# Mutating a minibinder against TsaE

The target is tRNA threonylcarbamoyladenosine biosynthesis protein TsaE, from Paracoccaceae.

Target sequence: MSAAPFSRTVDLAGPEATDALAQLIEPLLRPGDVLLLDGPVGAGKSHFARALIRARHGAETEVPSPTFTLVQTYGADGDEIWHSDLYRLSQPDEIVELGLEDAFTTAIALVEWPDRLGSLTPEGALTLAFRSTRDGESRTVTLTGNAGWATRLKPLLETLP

Starting binder sequence: MDVERIKRQFEAYIKLLRHMGSLESMERVAEEYLERYRDNPELVEFFRRIFEKERGILLRERQ

Structure prediction before any mutation:
Amino acid sequence: MSAAPFSRTVDLAGPEATDALAQLIEPLLRPGDVLLLDGPVGAGKSHFARALIRARHGAETEVPSPTFTLVQTYGADGDEIWHSDLYRLSQPDEIVELGLEDAFTTAIALVEWPDRLGSLTPEGALTLAFRSTRDGESRTVTLTGNAGWATRLKPLLETLP
Amino acid sequence: MDVERIKRQFEAYIKLLRHMGSLESMERVAEEYLERYRDNPELVEFFRRIFEKERGILLRERQ
């Protein structure tokens, strides 16, 4: 019975703005947090994920696309990020077999193409819906989450015009 | 407190606010960080340098 009590749209005038947002969200995250990265191809999902991973685990971190492997993991010792791309998901039970469902409570999870989670979608996840204009020159992200996320993101979001 | 982490967070913050076009917000955040870390000269110098760089970019973009 979770509600999504807040929604905030942020204008991202270029990939550098996407990088900056990821870098500002990263320190607010802790194990058990799930970010659902929604949006079409080319809208900025993977760029955001890569920037966030590098913010936490180092600028030199190689962040290959998990399109083929479905999941890539970063970090260790209770400081893991799991980056998944579910576009190629064949069956929902692969989510459990890959350990992704367990990661929803033990790691920070970044999930691209989250509609493929179906009933396994964590109720307390933060959704980032990426969109671009028809000409591809500008992008937005809409952040949607429960009251806990509204409180946690408040210091960041209140400073944005 | 990790000085390098603070530097990266400040730079990301000022850059995001520049991309949103808000000099007022950039000034407010810079003033907050300068006051919070006023006893750390390395951070103070870094914040001033980054703020002036980003402010310069914003003002040129408005032209």
């Amino acid at each position: 019975m979770s509600a999504a009590p807040f929604s905030r749209t942020v204008d991202l005038a270029g990939p550098e703005a996407t990088d900056a947002l990821a870098q500002l969200i990263e320190p607010l995250l802790r194990p058990g947090d799930v970010l659902l990265l929604d949006g079409p191809v080319g809208a900025g999902k993977s760029h955001f994920a890569r920037a966030l991973i590098r913010a936490r685990h180092g600028a030199e971190t190689e962040v290959p696309s998990p399109t083929f492997t479905l999941v890539q993991t970063y970090g260790a010792d209770g400081d893991e990020i799991w980056h998944s791309d579910l576009y190629r998901l064949s069956q929902p039970d692969e989510i459990v077999e890959l350990g992704l469902e367990d990661a929803f409570t033990t790691a920070i999870a970044l999930v691209e193409w989250p509609d493929r989670l179906g009933s396994l979608t964590p109720e307390g996840a933060l959704t980032l819906a990426f969109r671009s204009t028809r000409d591809g020159e500008s992008r937005t992200v809409t952040l949607t989450g429960n009251a806990g996320w509204a409180t946690r993101l408040k210091p960041l979001l209140e400073t944005l015009p | 407190m990790d000085v390098e982490r603070i530097k990266r967070q400040f730079e990301a913050y000022i850059k995001l606010l520049r991309h949103m076009g808000s000099l007022e917000s950039m000034e407010r955040v810079a003033e907050e960080y300068l006051e919070r870390y006023r006893d750390n000269p390395e951070l103070v110098e870094f914040f001033r340098r980054i703020f002036e760089k980003e402010r310069g970019i914003l003002l040129r973009e408005r032209q």

Every structure and outcome here is a computed prediction; none comes from measurement.

## Design 1: Tyr13 to Trp

Problem: Tyr13, in the binder's first helix, rests against target Leu24 and Thr159 and hydrogen-bonds to Thr159. Would Tyr13 to Trp be worth keeping?

Solution: Yes, predicted binding improves greatly. Trp13 loses the hydrogen bond but keeps both neighbors and reaches target Leu156. Its larger ring probably covers this nonpolar patch better. Elsewhere, binder Lys15 and Arg18 gain salt bridges to target Glu16, while binder Leu16 and Leu17 leave target Leu160. This design becomes the parent sequence, on which further mutations are made.

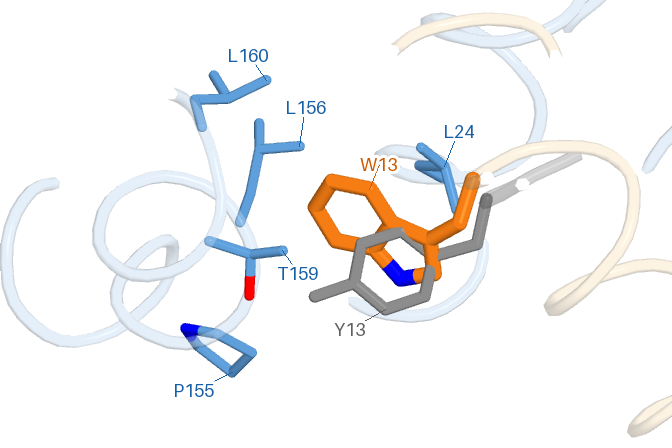
Tyr13 to Trp beside target Leu24, Leu156 and Thr159, with the old side chain gray, the new one orange and target residues blue. Throughout, dashed lines are the polar contacts of just the one model drawn; only those that persist from model to model count as bonds in the text.

## Design 2: His19 to Tyr

Problem: Binder His19, also in the first helix, touches target Glu16 and Ala17 and hydrogen-bonds to Glu16. Does His19 to Tyr make the binder less effective?

Solution: Yes, it is predicted to be less effective. Tyr19 makes the same contacts, but binder Lys15 loses its packing and salt bridge with target Glu16, which may explain the decline. His19 stays.

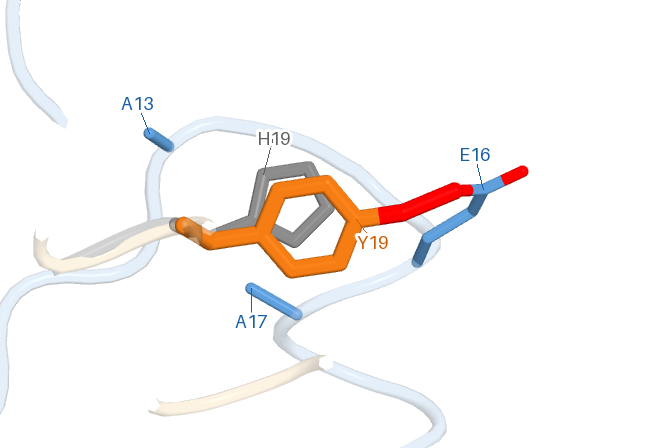
His19 to Tyr, with target Ala13, Glu16 and Ala17.

## Design 3: Met20 to Gln

Problem: Binder Met20, near the end of the first helix, lies against target Val10, Leu160 and Pro161. Does Met20 to Gln raise, lower or preserve binding?

Solution: It roughly preserves predicted binding. Gln20 keeps target Pro161 and trades the other two contacts for a hydrogen bond to the backbone of target Asp11. The polar gain may offset the nonpolar loss. The parent sequence is unchanged.

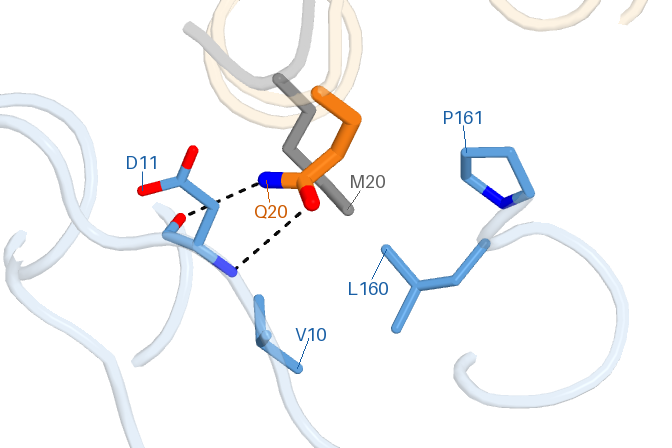
Met20 to Gln, with target Val10, Asp11, Leu160 and Pro161.

## Design 4: Lys15 to Ile and His19 to Tyr

Problem: Binder Lys15 forms a salt bridge with target Glu16, while binder His19 hydrogen-bonds to that glutamate and touches target Ala17. Do Lys15 to Ile and His19 to Tyr together make a better binder?

Solution: Yes, by prediction they do. Ile15 lies against target Glu16, and Tyr19 keeps the histidine's contacts while extending onto the target loop at Ala13 and Gly14. Since Tyr19 alone fares worse, isoleucine may let the ring settle in a way lysine does not, although Ile15 is never tested by itself. Both mutations join Trp13 in the parent sequence.

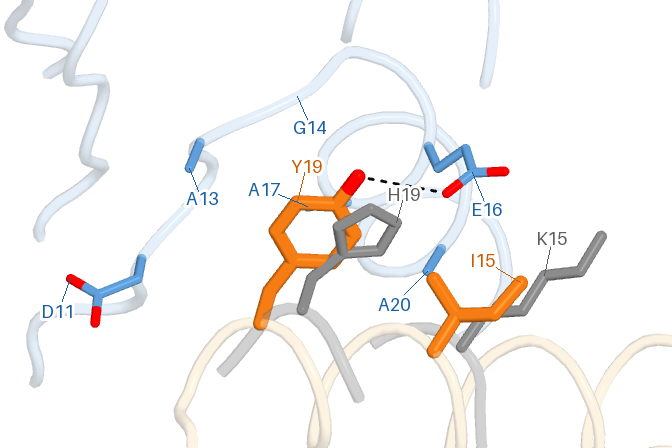
Lys15 to Ile and His19 to Tyr, with target Ala13, Gly14, Glu16 and Ala17.

## Design 5: Arg18 to Phe and Met20 to Tyr

Problem: Binder Arg18 pairs with the charge of target Glu16, and binder Met20 touches target Val10, Leu160 and Pro161. With Arg18 to Phe and Met20 to Tyr, does the binder hold on as well as before?

Solution: No, it is predicted to hold on far less well, and it cannot be placed reliably on the target. Losing the salt bridge or crowding position 20 could be responsible, but the two mutations cannot be judged separately. Neither is kept.

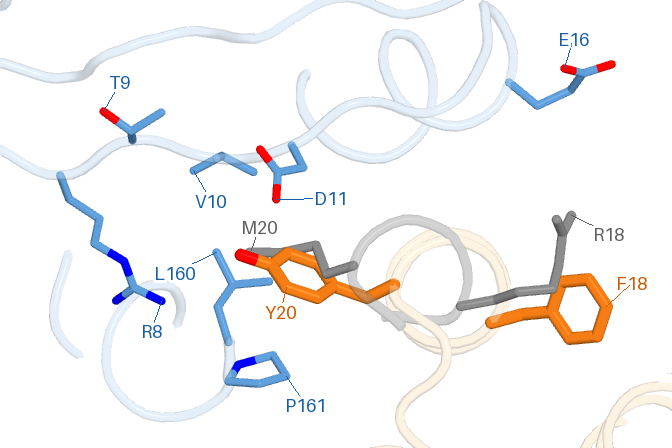
Arg18 to Phe and Met20 to Tyr, with target Val10, Glu16, Leu160 and Pro161.

## Design 6: Leu16 to Ile

Problem: In the parent sequence, Leu16 of the binder's first helix touches target Val10. Would Leu16 to Ile be worth adopting?

Solution: No, computed binding declines. Ile16 keeps target Val10 and adds target Leu21, so the contacts do not explain the loss. A side chain that branches next to the backbone may suit this helical site less well. Leu16 stays.

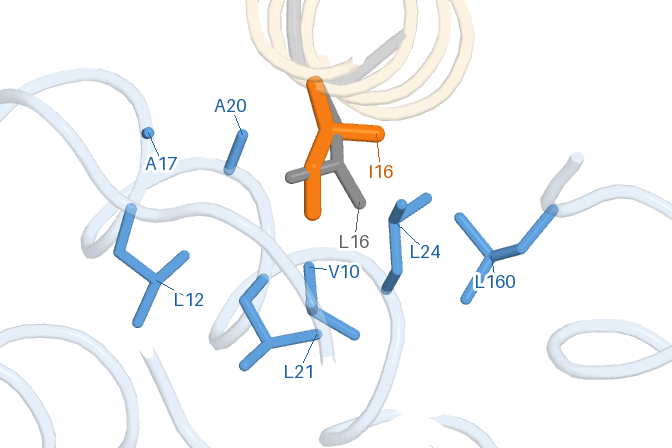
Leu16 to Ile, with target Val10, Ala20, Leu21 and Leu24.

## Design 7: Leu16 to Phe

Problem: Leu16 to Phe puts an aromatic ring in place of the binder leucine that meets target Val10. Does this make the binder less effective?

Solution: Yes, far less effective in the prediction. Phe16 touches target Val10, Ala20, Leu21, Leu24 and Leu160. However, binder Leu17 and Met20 lose target Leu160, and binder Tyr19 loses target Gly14. The ring seems to gain its contacts at its neighbors' expense, and it is not kept.

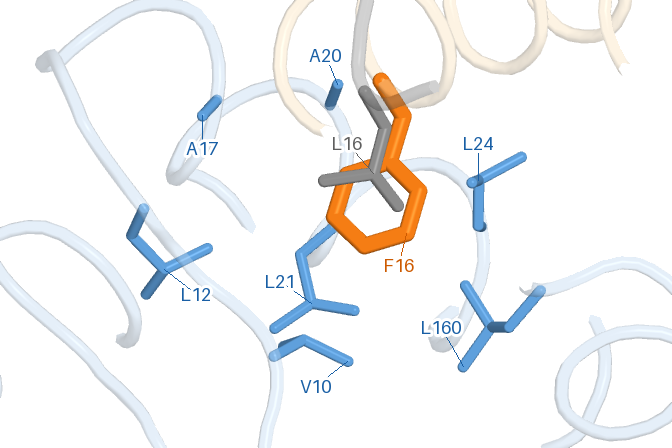
Leu16 to Phe, with target Val10, Ala20, Leu21, Leu24 and Leu160.

## Design 8: Met20 to Gln

Problem: With Ile15 and Tyr19 now in the binder, its Met20 still contacts target Val10, Leu160 and Pro161. Does Met20 to Gln raise, lower or preserve binding here?

Solution: It raises predicted binding greatly. Gln20 hydrogen-bonds to the backbone of target Asp11 and rests against both Asp11 and Pro161. Binder Trp13 gains target Pro155, and binder Leu16 gains target Leu21.

An amide is a natural partner for the exposed backbone of a strand. Yet the same bond forms in Design 3 without benefit, so the gain appears to depend on binder Ile15, Tyr19 or both. Gln20 enters the parent sequence.

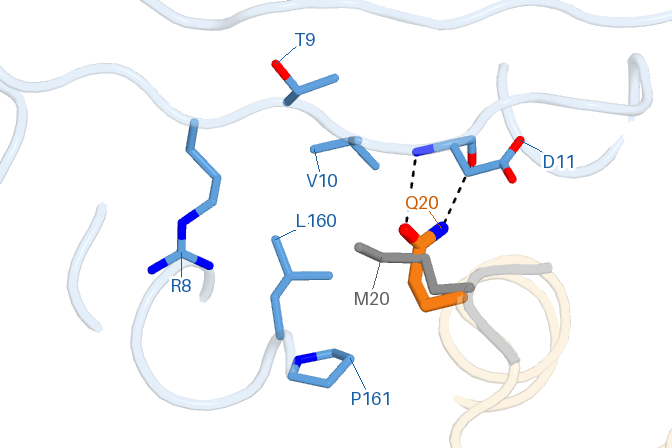
Met20 to Gln, with target Thr9, Val10, Asp11, Leu160 and Pro161.

## Design 9: Arg8 to Thr

Problem: Binder Arg8, earlier in the first helix, only grazes target Gln23. Does Arg8 to Thr make a better binder?

Solution: No, predicted binding is about the same. Thr8 settles against target Gln23 while binder Ala12 loses that contact, probably an even exchange at the rim of the interface. Arg8 stays.

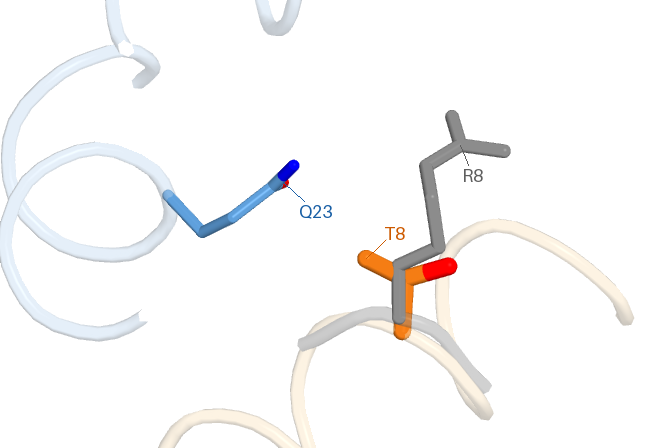
Arg8 to Thr, with target Gln23.

## Design 10: Gln20 to Lys

Problem: Binder Gln20 touches target Asp11 and Pro161 and hydrogen-bonds to the Asp11 backbone. Does the Gln20 to Lys variant hold on as well as its parent?

Solution: No, its predicted hold is far weaker, and no trustworthy bound arrangement emerges. Lysine might seem a good match for aspartate, but glutamine's bond is to the backbone, and a longer, charged side chain probably cannot reproduce that fit. Gln20 stays.

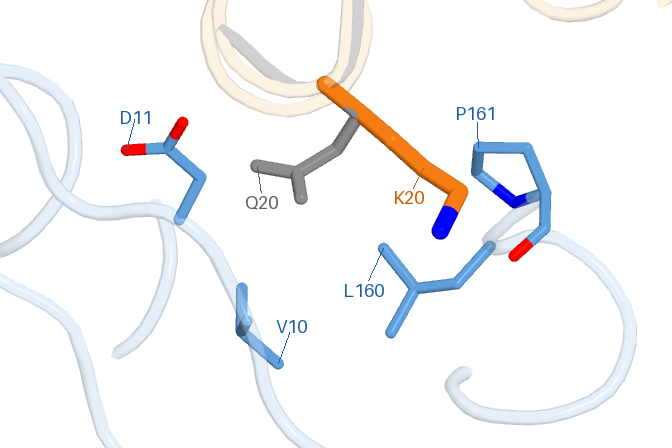
Gln20 to Lys, laid onto the earlier design's pose, with target Val10, Asp11, Leu160 and Pro161.

## Design 11: Gln9 to Pro

Problem: Gln9, in the binder's first helix, lightly brushes target Gln23, Leu24 and Pro27. Would Gln9 to Pro be worth keeping?

Solution: Not especially; computed binding barely changes. Pro9 retains only a faint contact with target Leu24. Proline often disrupts helices, but no clear cost shows here, and the position seems to contribute little to the interface. Gln9 stays.

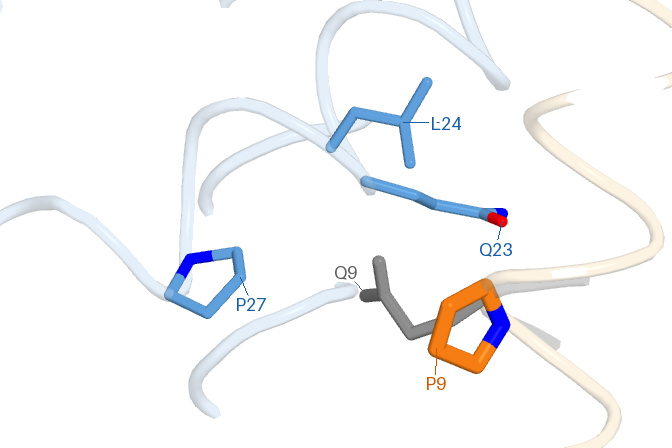
Gln9 to Pro, with target Gln23, Leu24 and Pro27.

## Design 12: Leu17 to Ala

Problem: Leu17, in the binder's first helix, leans on Leu160 in the target's tail. Does Leu17 to Ala make the binder less effective?

Solution: Yes, it is expected to bind less effectively. Ala17 scarcely reaches target Leu160. Binder Ser25 and Arg28 gain hydrogen bonds to the backbone of target Thr159, but these apparently do not repay the lost hydrophobic contact. Leu17 stays.

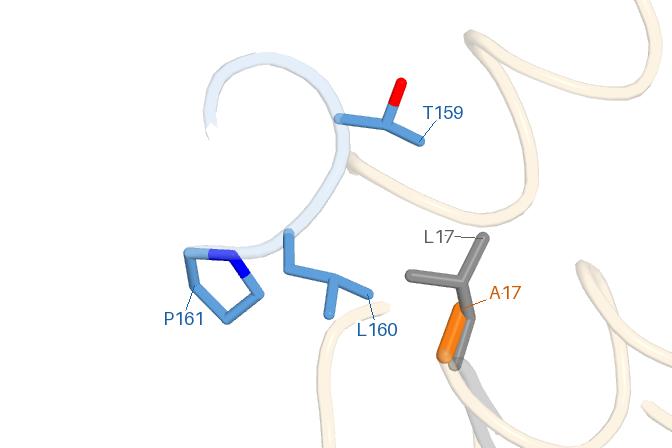
Leu17 to Ala, with target Thr159, Leu160 and Pro161.

## Design 13: Ala12 to Val

Problem: Ala12, in the binder's first helix, sits against a target helix at Ala20, Gln23 and Leu24. Does Ala12 to Val raise, lower or preserve binding?

Solution: It lowers predicted binding sharply. Val12 has the same three partners, so contacts alone give no explanation. The helices probably approach too closely to accommodate two more methyl groups. Ala12 stays.

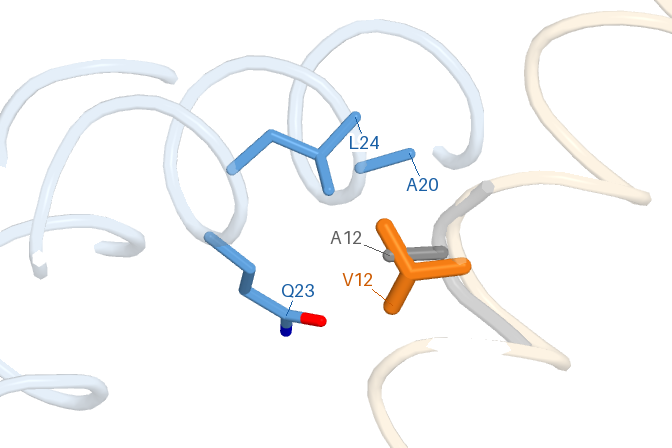
Ala12 to Val, with target Ala20, Gln23 and Leu24.

## Design 14: Ser22 to Phe

Problem: Binder Ser22, in the loop after the first helix, touches target Pro161. Does Ser22 to Phe make a better binder?

Solution: No, the prediction is a worse one. Phe22 still meets target Pro161, but binder Gln20 loses that residue and binder Leu17 loses target Leu160. The bulky ring may nudge the target's tail away. Ser22 stays.

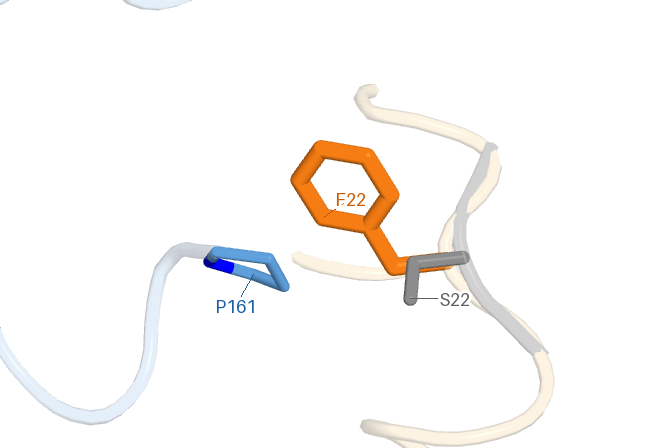
Ser22 to Phe, with target Pro161.

## Design 15: Gln9 to Ser

Problem: Binder Gln9 makes only glancing contact with target Gln23, Leu24 and Pro27. Does the Gln9 to Ser variant hold on as well as before?

Solution: Yes, about as well by prediction. Ser9 just skims target Leu24, and binder Arg8 gains firmer contact with target Gln23. As with proline, the result suggests a tolerant, peripheral position. The parent sequence is unchanged.

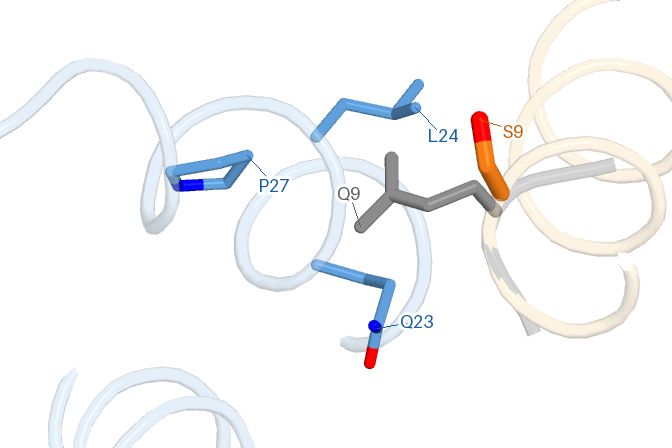
Gln9 to Ser, with target Gln23, Leu24 and Pro27.

## Design 16: Gln20 to His

Problem: Binder Gln20 hydrogen-bonds to the backbone of target Asp11 and lies against that residue and target Pro161. Would Gln20 to His be worth adopting?

Solution: No, predicted binding declines steeply. His20 keeps these contacts and adds target Val10, while binder Leu16 loses target Leu21. The hydrogen bond is evidently not enough, and a rigid ring may make it only by disturbing nearby packing. Gln20 stays.

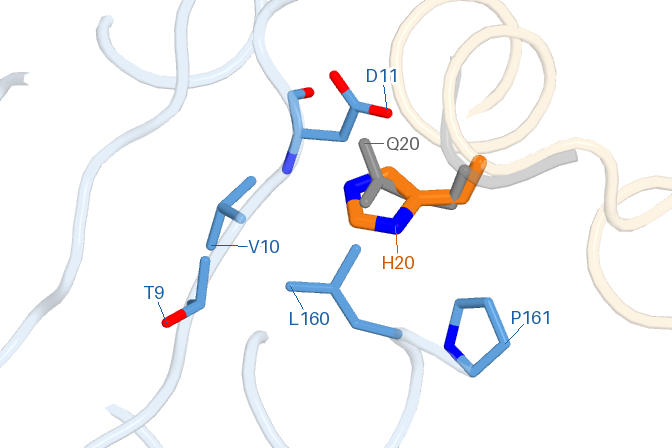
Gln20 to His, with target Val10, Asp11 and Pro161.

## Design 17: Ala12 to Leu

Problem: Binder Ala12 contacts target Ala20, Gln23 and Leu24. Does Ala12 to Leu make the binder less effective?

Solution: Yes, it is predicted to be far less effective. Leu12 keeps the same neighbors, and binder Leu17 gains target Thr159. Leucine suits helices better than valine does, yet both fare badly, which points to size as the likely problem. Ala12 stays.

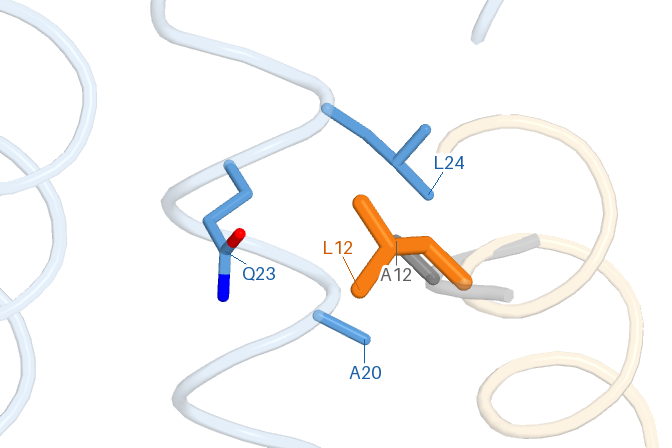
Ala12 to Leu, with target Ala20, Gln23 and Leu24.

## The final design

Design 8 has the best predicted binding, far better than that of the starting binder. It carries Tyr13 to Trp, Lys15 to Ile, His19 to Tyr and Met20 to Gln, and its interface is predicted with confidence.

Final binder sequence: MDVERIKRQFEAWIILLRYQGSLESMERVAEEYLERYRDNPELVEFFRRIFEKERGILLRERQ

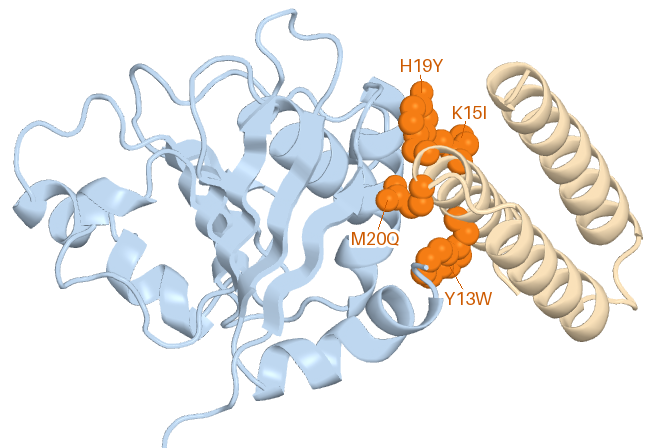
The whole final complex, with the target pale blue, the binder pale orange and the side chains that differ from the start as orange spheres.

## What this target wants from a binder

The predictions favor an interface carried by the binder's first helix, with a closely fitted nonpolar center. Binder position 12 needs a small residue, alanine, against the target helix, while position 13 benefits from tryptophan spanning target Leu24, Pro155, Leu156 and Thr159. Leucine is preferred at binder position 16, which finally meets target Leu21, Leu24 and Leu160, and at position 17, which also reaches target Leu160.

Around this center, the predictions favor binder Ile15 and Tyr19 together at target Glu16, where binder Arg18 retains a salt bridge. With that pair present, glutamine is the best residue tried at binder position 20, bonding to the backbone of target Asp11.

In the binder, the predictions argue against larger residues at 12, isoleucine or phenylalanine at 16, alanine at 17, lysine or histidine at 20, phenylalanine at 22, and Phe18 combined with Tyr20. The mutations tried at 8 and 9 matter little. A mutation that is neutral or harmful in one parent sequence can deserve another test once its neighbors change.